Biochemist: The target is a glycosyl transferase from Cyanobacteriota, possibly a single domain of it.

Target sequence: MKAFSTITEVGLTGGTPRYPEKELRDKFNLTKPRERTILLTFGGLGLQAIPYDNLSLFPAWDFITFDRHAPDIDNLIKIRDNHYRPVDFMPLSGKVISKPGYSTFAEALRLDVPIVSLTREDFAESPLLLEGIKNHSWHQILNPVDFFRGNWCFLQESLKKPRSTAKLAKNGTETIAKKIVEFYQT

Starting minibinder: SERRERLEKLADLFAAAFRETMSEAKKKGNIIEIAELLEIKEIFRKAFKEAGFLDYFDKVMNQ

A model of the two together, with the target as the first chain:
């Protein structure tokens, strides 16, 4: 029962921004508008690393990373303090670049942040995740080969519109709690 | 023991509820609900680990 009570009390805490946008902008010198601010949620895919030298070609954009191995580049803001999480920067970002993943996608969907996703061959849940963001977010789907070779034409391209107007419910905690209580009463 | 029986019953109930709820969320393609359920699973897994029932919990969750 302890874990059940804990879930009921704190079901919304994970994946919620903890800091005001102005505070983050001031602390990290984030000067570009939201539309030209990009959150990079990974440093690489397999053996390939993000081609950070490519960022110099896009001086009108700010890029945010948590990759401790990233080089020092003028428009690359590195977050090294463990008090901060990628979700804390989503409200001030116009795009989140991600691999298919439930946590990052759920956070971006709840915060209405456009999602730029690579495809991912080594993860069985990728088709469900990619269909989900095509249905429910402004989005772009990127070929990993083009991305890692530095072909970032997607920055000049329009986001694709969500296919569905349906809003995703956040009822998972309530639904599982109700089922457990129902079983307990038999 | 009574404690063992109660903890195993709770794990069984959670596993059944999780499977049904996750199946429904996946059919709807609701990424937000799926992410919630995965977080809830980890909270329960930690609680059963602390109670000394991690192996039992992992077994029933993988059925």
């Amino acid at each position: 029962m302890k874990a059940f009570s804990t879930i009921t009390e704190v079901g919304l805490t994970g994946g919620t921004p903890r800091y005001p946008e102005k505070e983050l902008r001031d602390k990290f010198n984030l000067t570009k508008p939201r539309e030209r601010t990009i959150l990079l949620t990974f440093g690489g895919l397999g053996l390939q690393a993000i081609p950070y030298d490519n960022l110099s070609l896009f001086p009108a954009w700010d890029f945010i990373t948590f990759d401790r191995h990233a080089p020092d580049i003028d428009n690359l803001i590195k977050i090294r303090d463990n008090h901060y999480r990628p979700v804390d920067f989503m409200p001030l970002s116009g795009k989140v670049i991600s691999k298919p993943g439930y946590s990052t996608f759920a956070e971006a969907l709840r915060l209405d942040v456009p999602i730029v996703s690579l495809t991912r061959e080594d993860f069985a849940e990728s088709p469900l995740l990619l269909e989900g963001i095509k249905n429910h977010s402004w989005h772009q789907i990127l070929n990993p080969v083009d991305f890692f070779r530095g072909n970032w034409c997607f920055l000049q391209e329009s986001l694709k519109k969500p296919r569905s107007t349906a809003k995703l419910a956040k009822n998972g905690t309530e639904t599982i709690a109700k089922k457990i209580v129902e079983f307990y009463q038999t | 023991s009574e404690r063992r029986e109660r903890l195993e019953k709770l794990a069984d109930l959670f596993a059944a509820a999780f499977r049904e709820t996750m199946s429904e969320a996946k059919k709807k393609g609701n990424i937000i609900e799926i992410a919630e359920l995965l977080e809830i699973k980890e909270i329960f897994r930690k609680a059963f680990k602390e109670a000394g029932f991690l192996d039992y919990f992992d077994k029933v969750m993988n059925q």

All structures and binding outcomes here are computed, not measured.

How does the binder fare with E24->F + E36->V?

Structural biologist: Predicted binding is weaker. Binder E24 loses its salt bridge to target K179, and phenylalanine finds no lasting partner. Binder E36 hydrogen-bonds to target T173 and the G172 backbone, whereas valine only grazes T173. Both edits remove polar bonds, so either could be responsible.

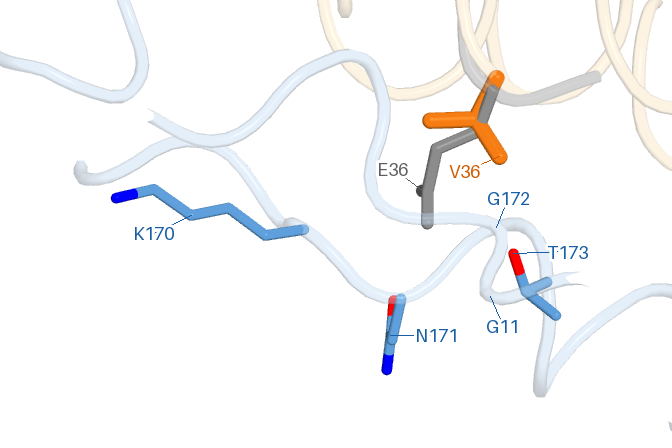
E36->V near target K170, G172 and T173, with the old side chain gray, the new one orange and target residues blue. Here and below, any dashes link polar atoms that lie close in one sampled model; the discussion ignores those that don't recur across predictions.

Biochemist: What about L10->W + I34->F?

Structural biologist: Predicted affinity falls sharply. Position 10, in the binder's first helix, stays marginal to the interface. In the second helix, I34 lies against target Y102 and L128, but phenylalanine keeps only Y102. The rings may be too bulky.

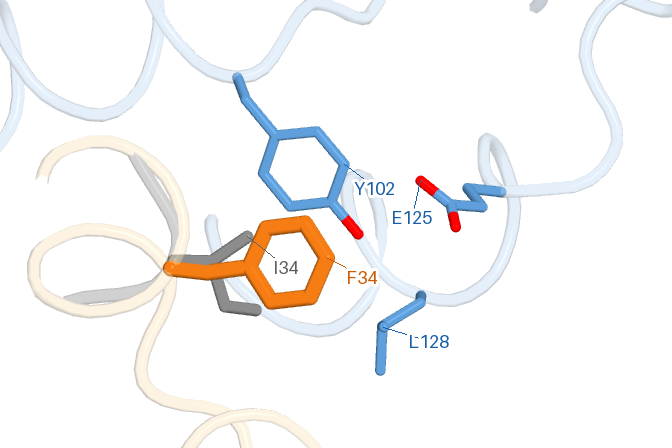
I34->F with target Y102, E125 and L128.

Biochemist: And N30->D + I32->E?

Structural biologist: The predicted effect is strongly negative, with no reliable bound arrangement. Binder N30, in the loop between the helices, hydrogen-bonds to the target's A169 backbone, while I32 nestles among target A106, L109, R110, L168 and K170. Charge is probably costly in that partly greasy site.

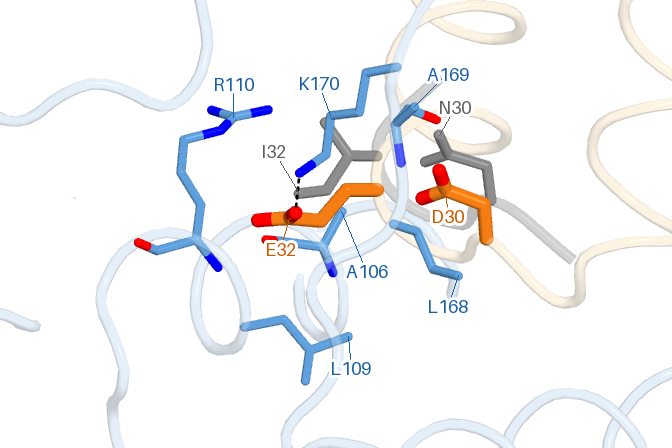
N30->D + I32->E with target L109, R110, L168 and A169.

Biochemist: The next step is E33->I + E36->D.

Structural biologist: Predicted binding is stronger. Binder E33 touches only target G172, while isoleucine lies along the loop from A169 to G172. The shorter D36 gives up the hydrogen bond to target T173, keeps the one to the G172 backbone and gains a salt bridge with R110. Either gain could matter, and both edits enter the working design.

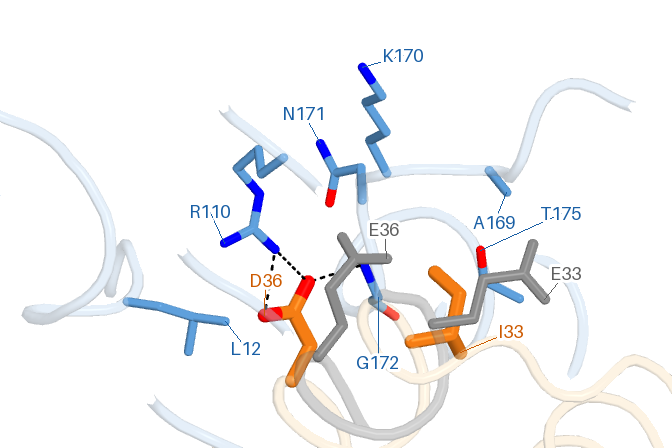
E33->I + E36->D with target R110 and A169 through G172.

Biochemist: What does G29->L + A47->G do on top of that?

Structural biologist: Predicted affinity rises. Glycine in the binder's loop only brushes the target, whereas leucine rests against target E131 and G132. Neighboring binder K28 gains a backbone hydrogen bond to target H136. Position 47 has no persistent contact either way, so the loop is the likelier source, though that is an inference. Both edits are carried forward.

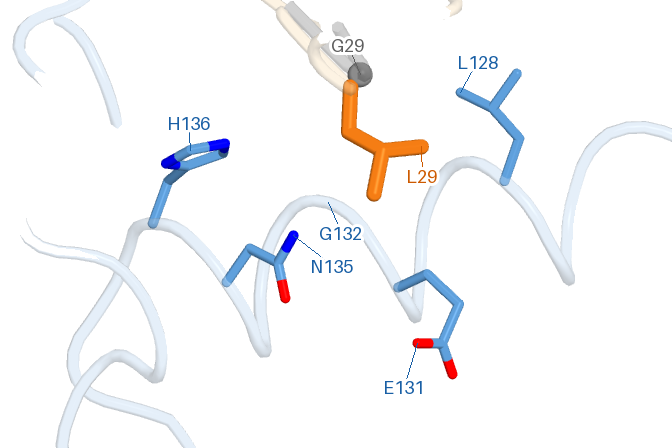
G29->L with target E131, G132 and H136.

Biochemist: How about I32->E + I33->N?

Structural biologist: It scores far below the working design, and the binder cannot be placed with confidence. The two isoleucines cover target L109, R110 and the A169 to G172 loop. Polar replacements presumably bury poorly there, even with positive R110 and K170 near the glutamate.

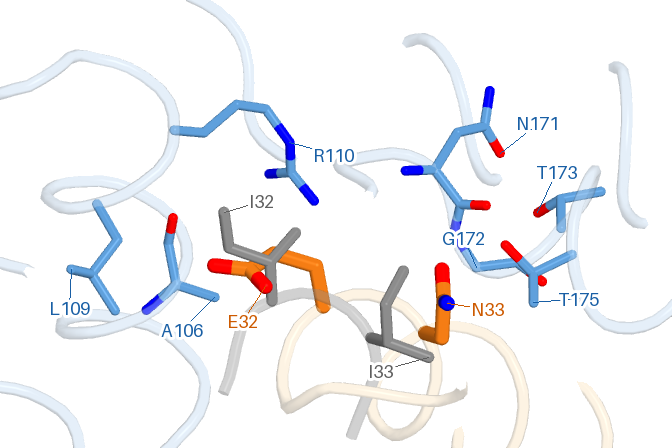
I32->E + I33->N laid onto the earlier design's pose, with target L109, R110, N171 and G172.

Biochemist: And A35->D + L37->V?

Structural biologist: That comes out far behind in the prediction. Binder position 35 still meets target Y102 and adds A106, and valine still reaches target I176, although binder F18 no longer does. A carboxylate against nonpolar surface may be the cost, or the shorter valine.

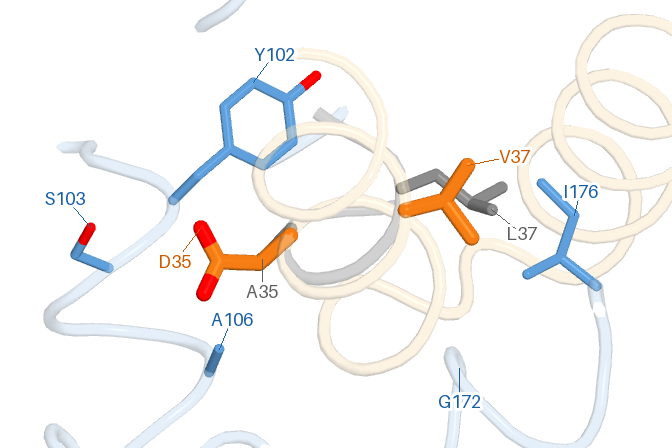
A35->D + L37->V with target Y102, A106 and I176.

Biochemist: What happens with L13->K + A16->D?

Structural biologist: Predicted binding is much weaker, and no trustworthy pose emerges. Binder L13 leans on target F183 and Y184, and A16 on F183. Charges probably suit that aromatic patch badly.

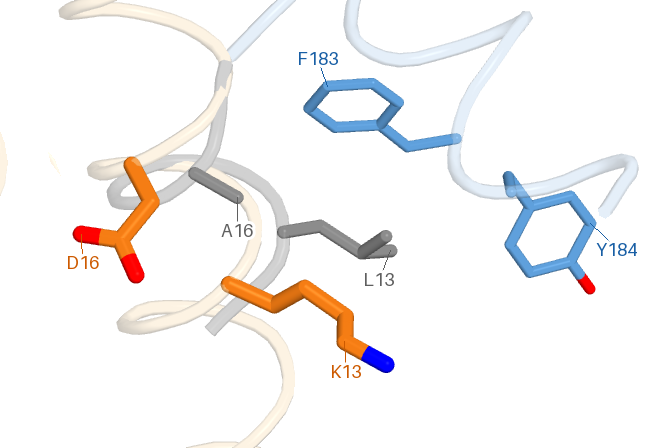
L13->K + A16->D laid onto the earlier design's pose, with target F183 and Y184.

Biochemist: Then A16->L + L37->Y?

Structural biologist: Predicted affinity drops steeply. Tyrosine keeps the contact with target I176, but leucine loses alanine's contact with F183. Binder L13 also leaves target Y184, and A17 leaves K179 and I180, suggesting that added bulk shifts the first helix.

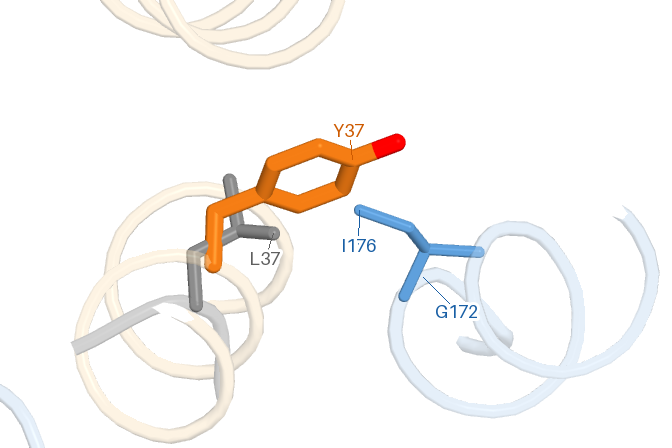
L37->Y with target G172 and I176.

Biochemist: What about A17->S + I31->L?

Structural biologist: The predicted effect is negative. Binder A17 fits against target K179, I180 and F183, whereas serine meets only I176. Binder I31 sits among target F105, A106, L109, L129 and G132, and leucine keeps all but A106. Both sites seem sensitive to small changes.

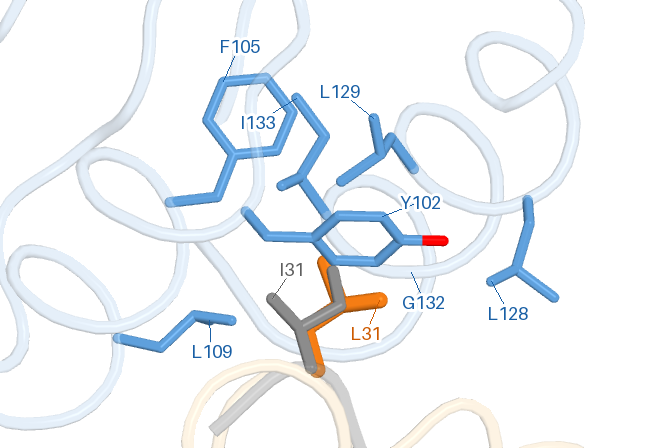
I31->L with target F105, L109, L129 and G132.

Biochemist: And A17->N + N30->Q?

Structural biologist: This scores well below the working design. Asparagine at 17 merely skims target I176 and K179, and binder L13, A16 and F18 lose contacts, as they do in the serine variant. That helix face apparently needs something small and nonpolar. Glutamine keeps the bond to the target's A169 backbone but loses L168.

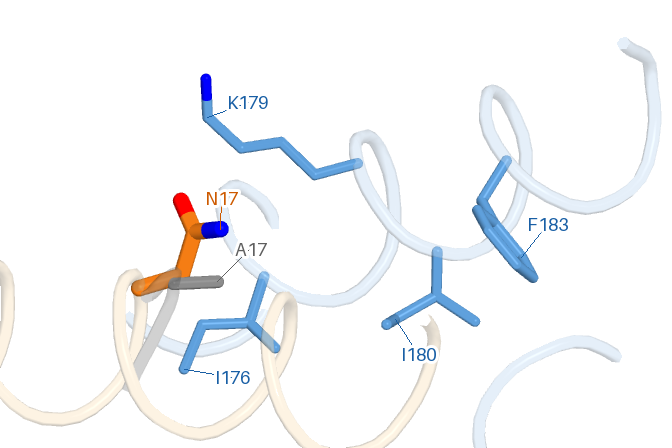
A17->N with target I176, K179, I180 and F183.

Biochemist: How does A16->I + D36->L do?

Structural biologist: Predicted binding is weaker. Isoleucine, like leucine at 16, fails to hold target F183. Leucine at 36 can form neither the salt bridge to target R110 nor the hydrogen bond to G172. Together with the earlier valine, this suggests that the position favors an acid.

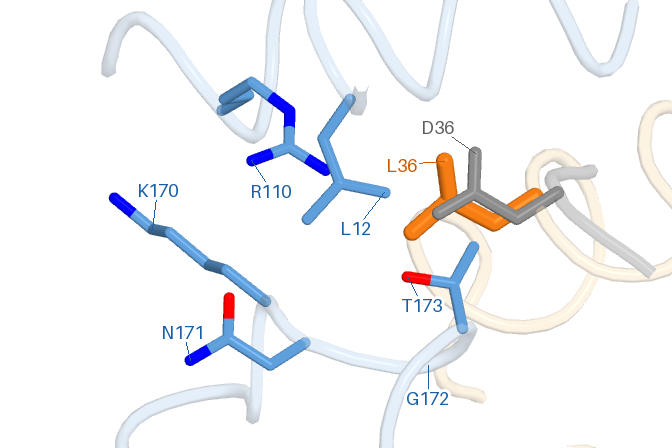
D36->L with target R110, K170 and G172.

Biochemist: What of A16->V + L37->A?

Structural biologist: Predicted affinity falls a long way, leaving the binder's placement uncertain. Valine may crowd target F183, while alanine is probably too short to cover I176 as leucine does. Their shares cannot be separated.

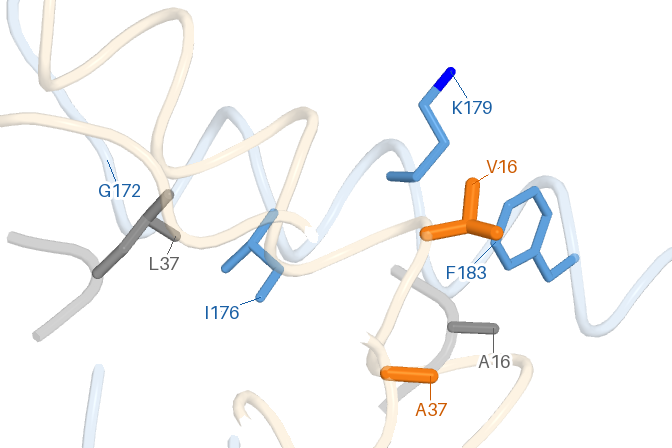
A16->V + L37->A laid onto the earlier design's pose, with target I176 and F183.

Biochemist: And F14->Y + I31->Y?

Structural biologist: The predicted effect is strongly negative. Position 14 stays on target I176. Tyrosine at 31 keeps isoleucine's partners, adds target Y102 and hydrogen-bonds to the backbone of L128, L129 and G132. Binder K26 and L38 lose their hold on target L128 and Y102, respectively, but the contacts do not explain so large a drop.

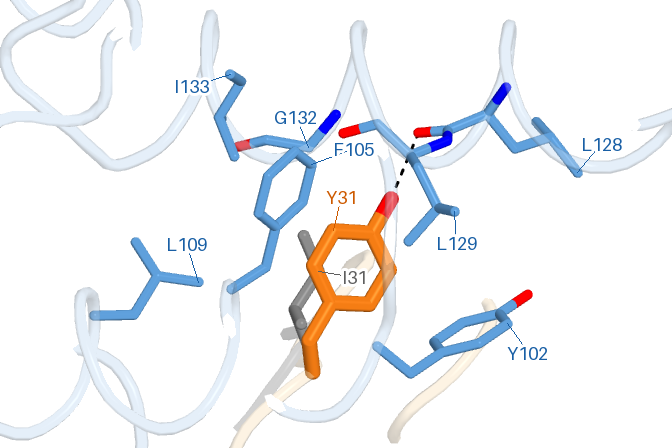
I31->Y with target Y102, F105, L128, L129 and G132.

Biochemist: What does N30->D + F44->L give?

Structural biologist: Much weaker predicted binding. Aspartate stays beside target L168 but loses the A169 hydrogen bond, plausibly because it lacks asparagine's amide donor. Leucine at 44 still meets target F4 and I7, though with a smaller side chain. Binder A17 and F18 also lose contacts.

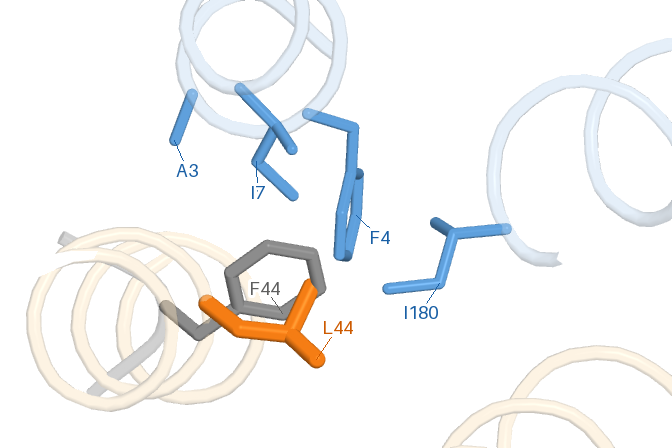
F44->L with target F4 and I7.

Biochemist: How about K28->P + I33->V?

Structural biologist: It comes out far behind in the prediction. Proline loses the backbone hydrogen bond to target H136 and may distort the turn, since binder L29 also leaves target E131. Valine touches only target G172, giving up isoleucine's reach along the loop.

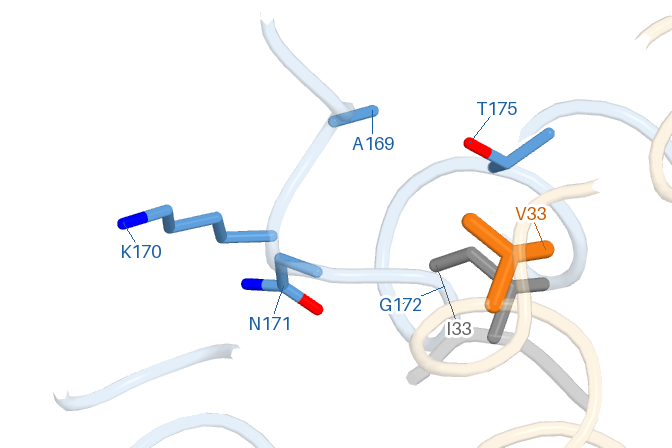
I33->V with target A169 through G172.

Biochemist: And I32->V + E39->R?

Structural biologist: Predicted affinity falls. Valine keeps target L109 and K170 and picks up A106, but loses R110. Binder position 39 makes only glancing contact as either residue. The shorter side chain at 32 may fill its site less well, though the charge reversal could contribute.

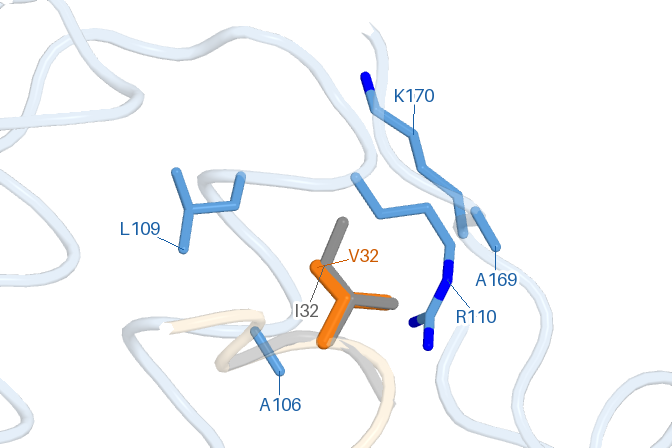
I32->V with target A106, L109, R110 and K170.

Biochemist: Which design is best overall?

Structural biologist: The one carrying G29->L + E33->I + E36->D + A47->G. Its predicted binding is much stronger than the starting design's, and its modelled interface is confident.

Final sequence: SERRERLEKLADLFAAAFRETMSEAKKKLNIIIIADLLEIKEIFRKGFKEAGFLDYFDKVMNQ

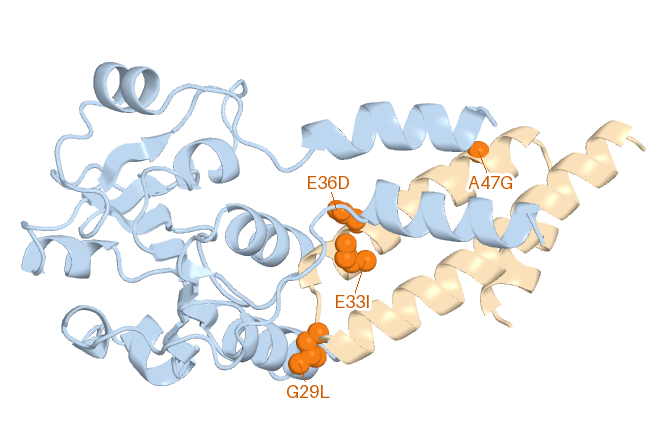
The final complex, with the target pale blue, the binder pale orange and side chains that differ from the start as orange spheres.

Biochemist: So what does this target want from a binder?

Structural biologist: The predictions favor a closely fitted, mostly nonpolar face, though the paired edits make each preference an inference. On the first helix, that means leucine at 13 and small alanines at 16 and 17 against the target's K179 to Y184 stretch. On the second, it means isoleucine at 31 and 32 around target L109, and at 33 along the A169 to G172 loop. Binder I34 and A35 cover target Y102, L37 covers I176, and F44 covers F4 and I7. Leucine at 29 adds contact with target E131 and G132.

The favored polar links run from binder D36 to target R110 and G172, N30 to A169, E20 to K179, and the backbone of position 28 to H136. The predictions argue against charge on the nonpolar patches, larger or polar residues at 16 and 17, aromatic rings at 31, 34 and 37, shorter side chains at 32, 33 and 37, proline at 28, and nonpolar replacements for the acid at 36.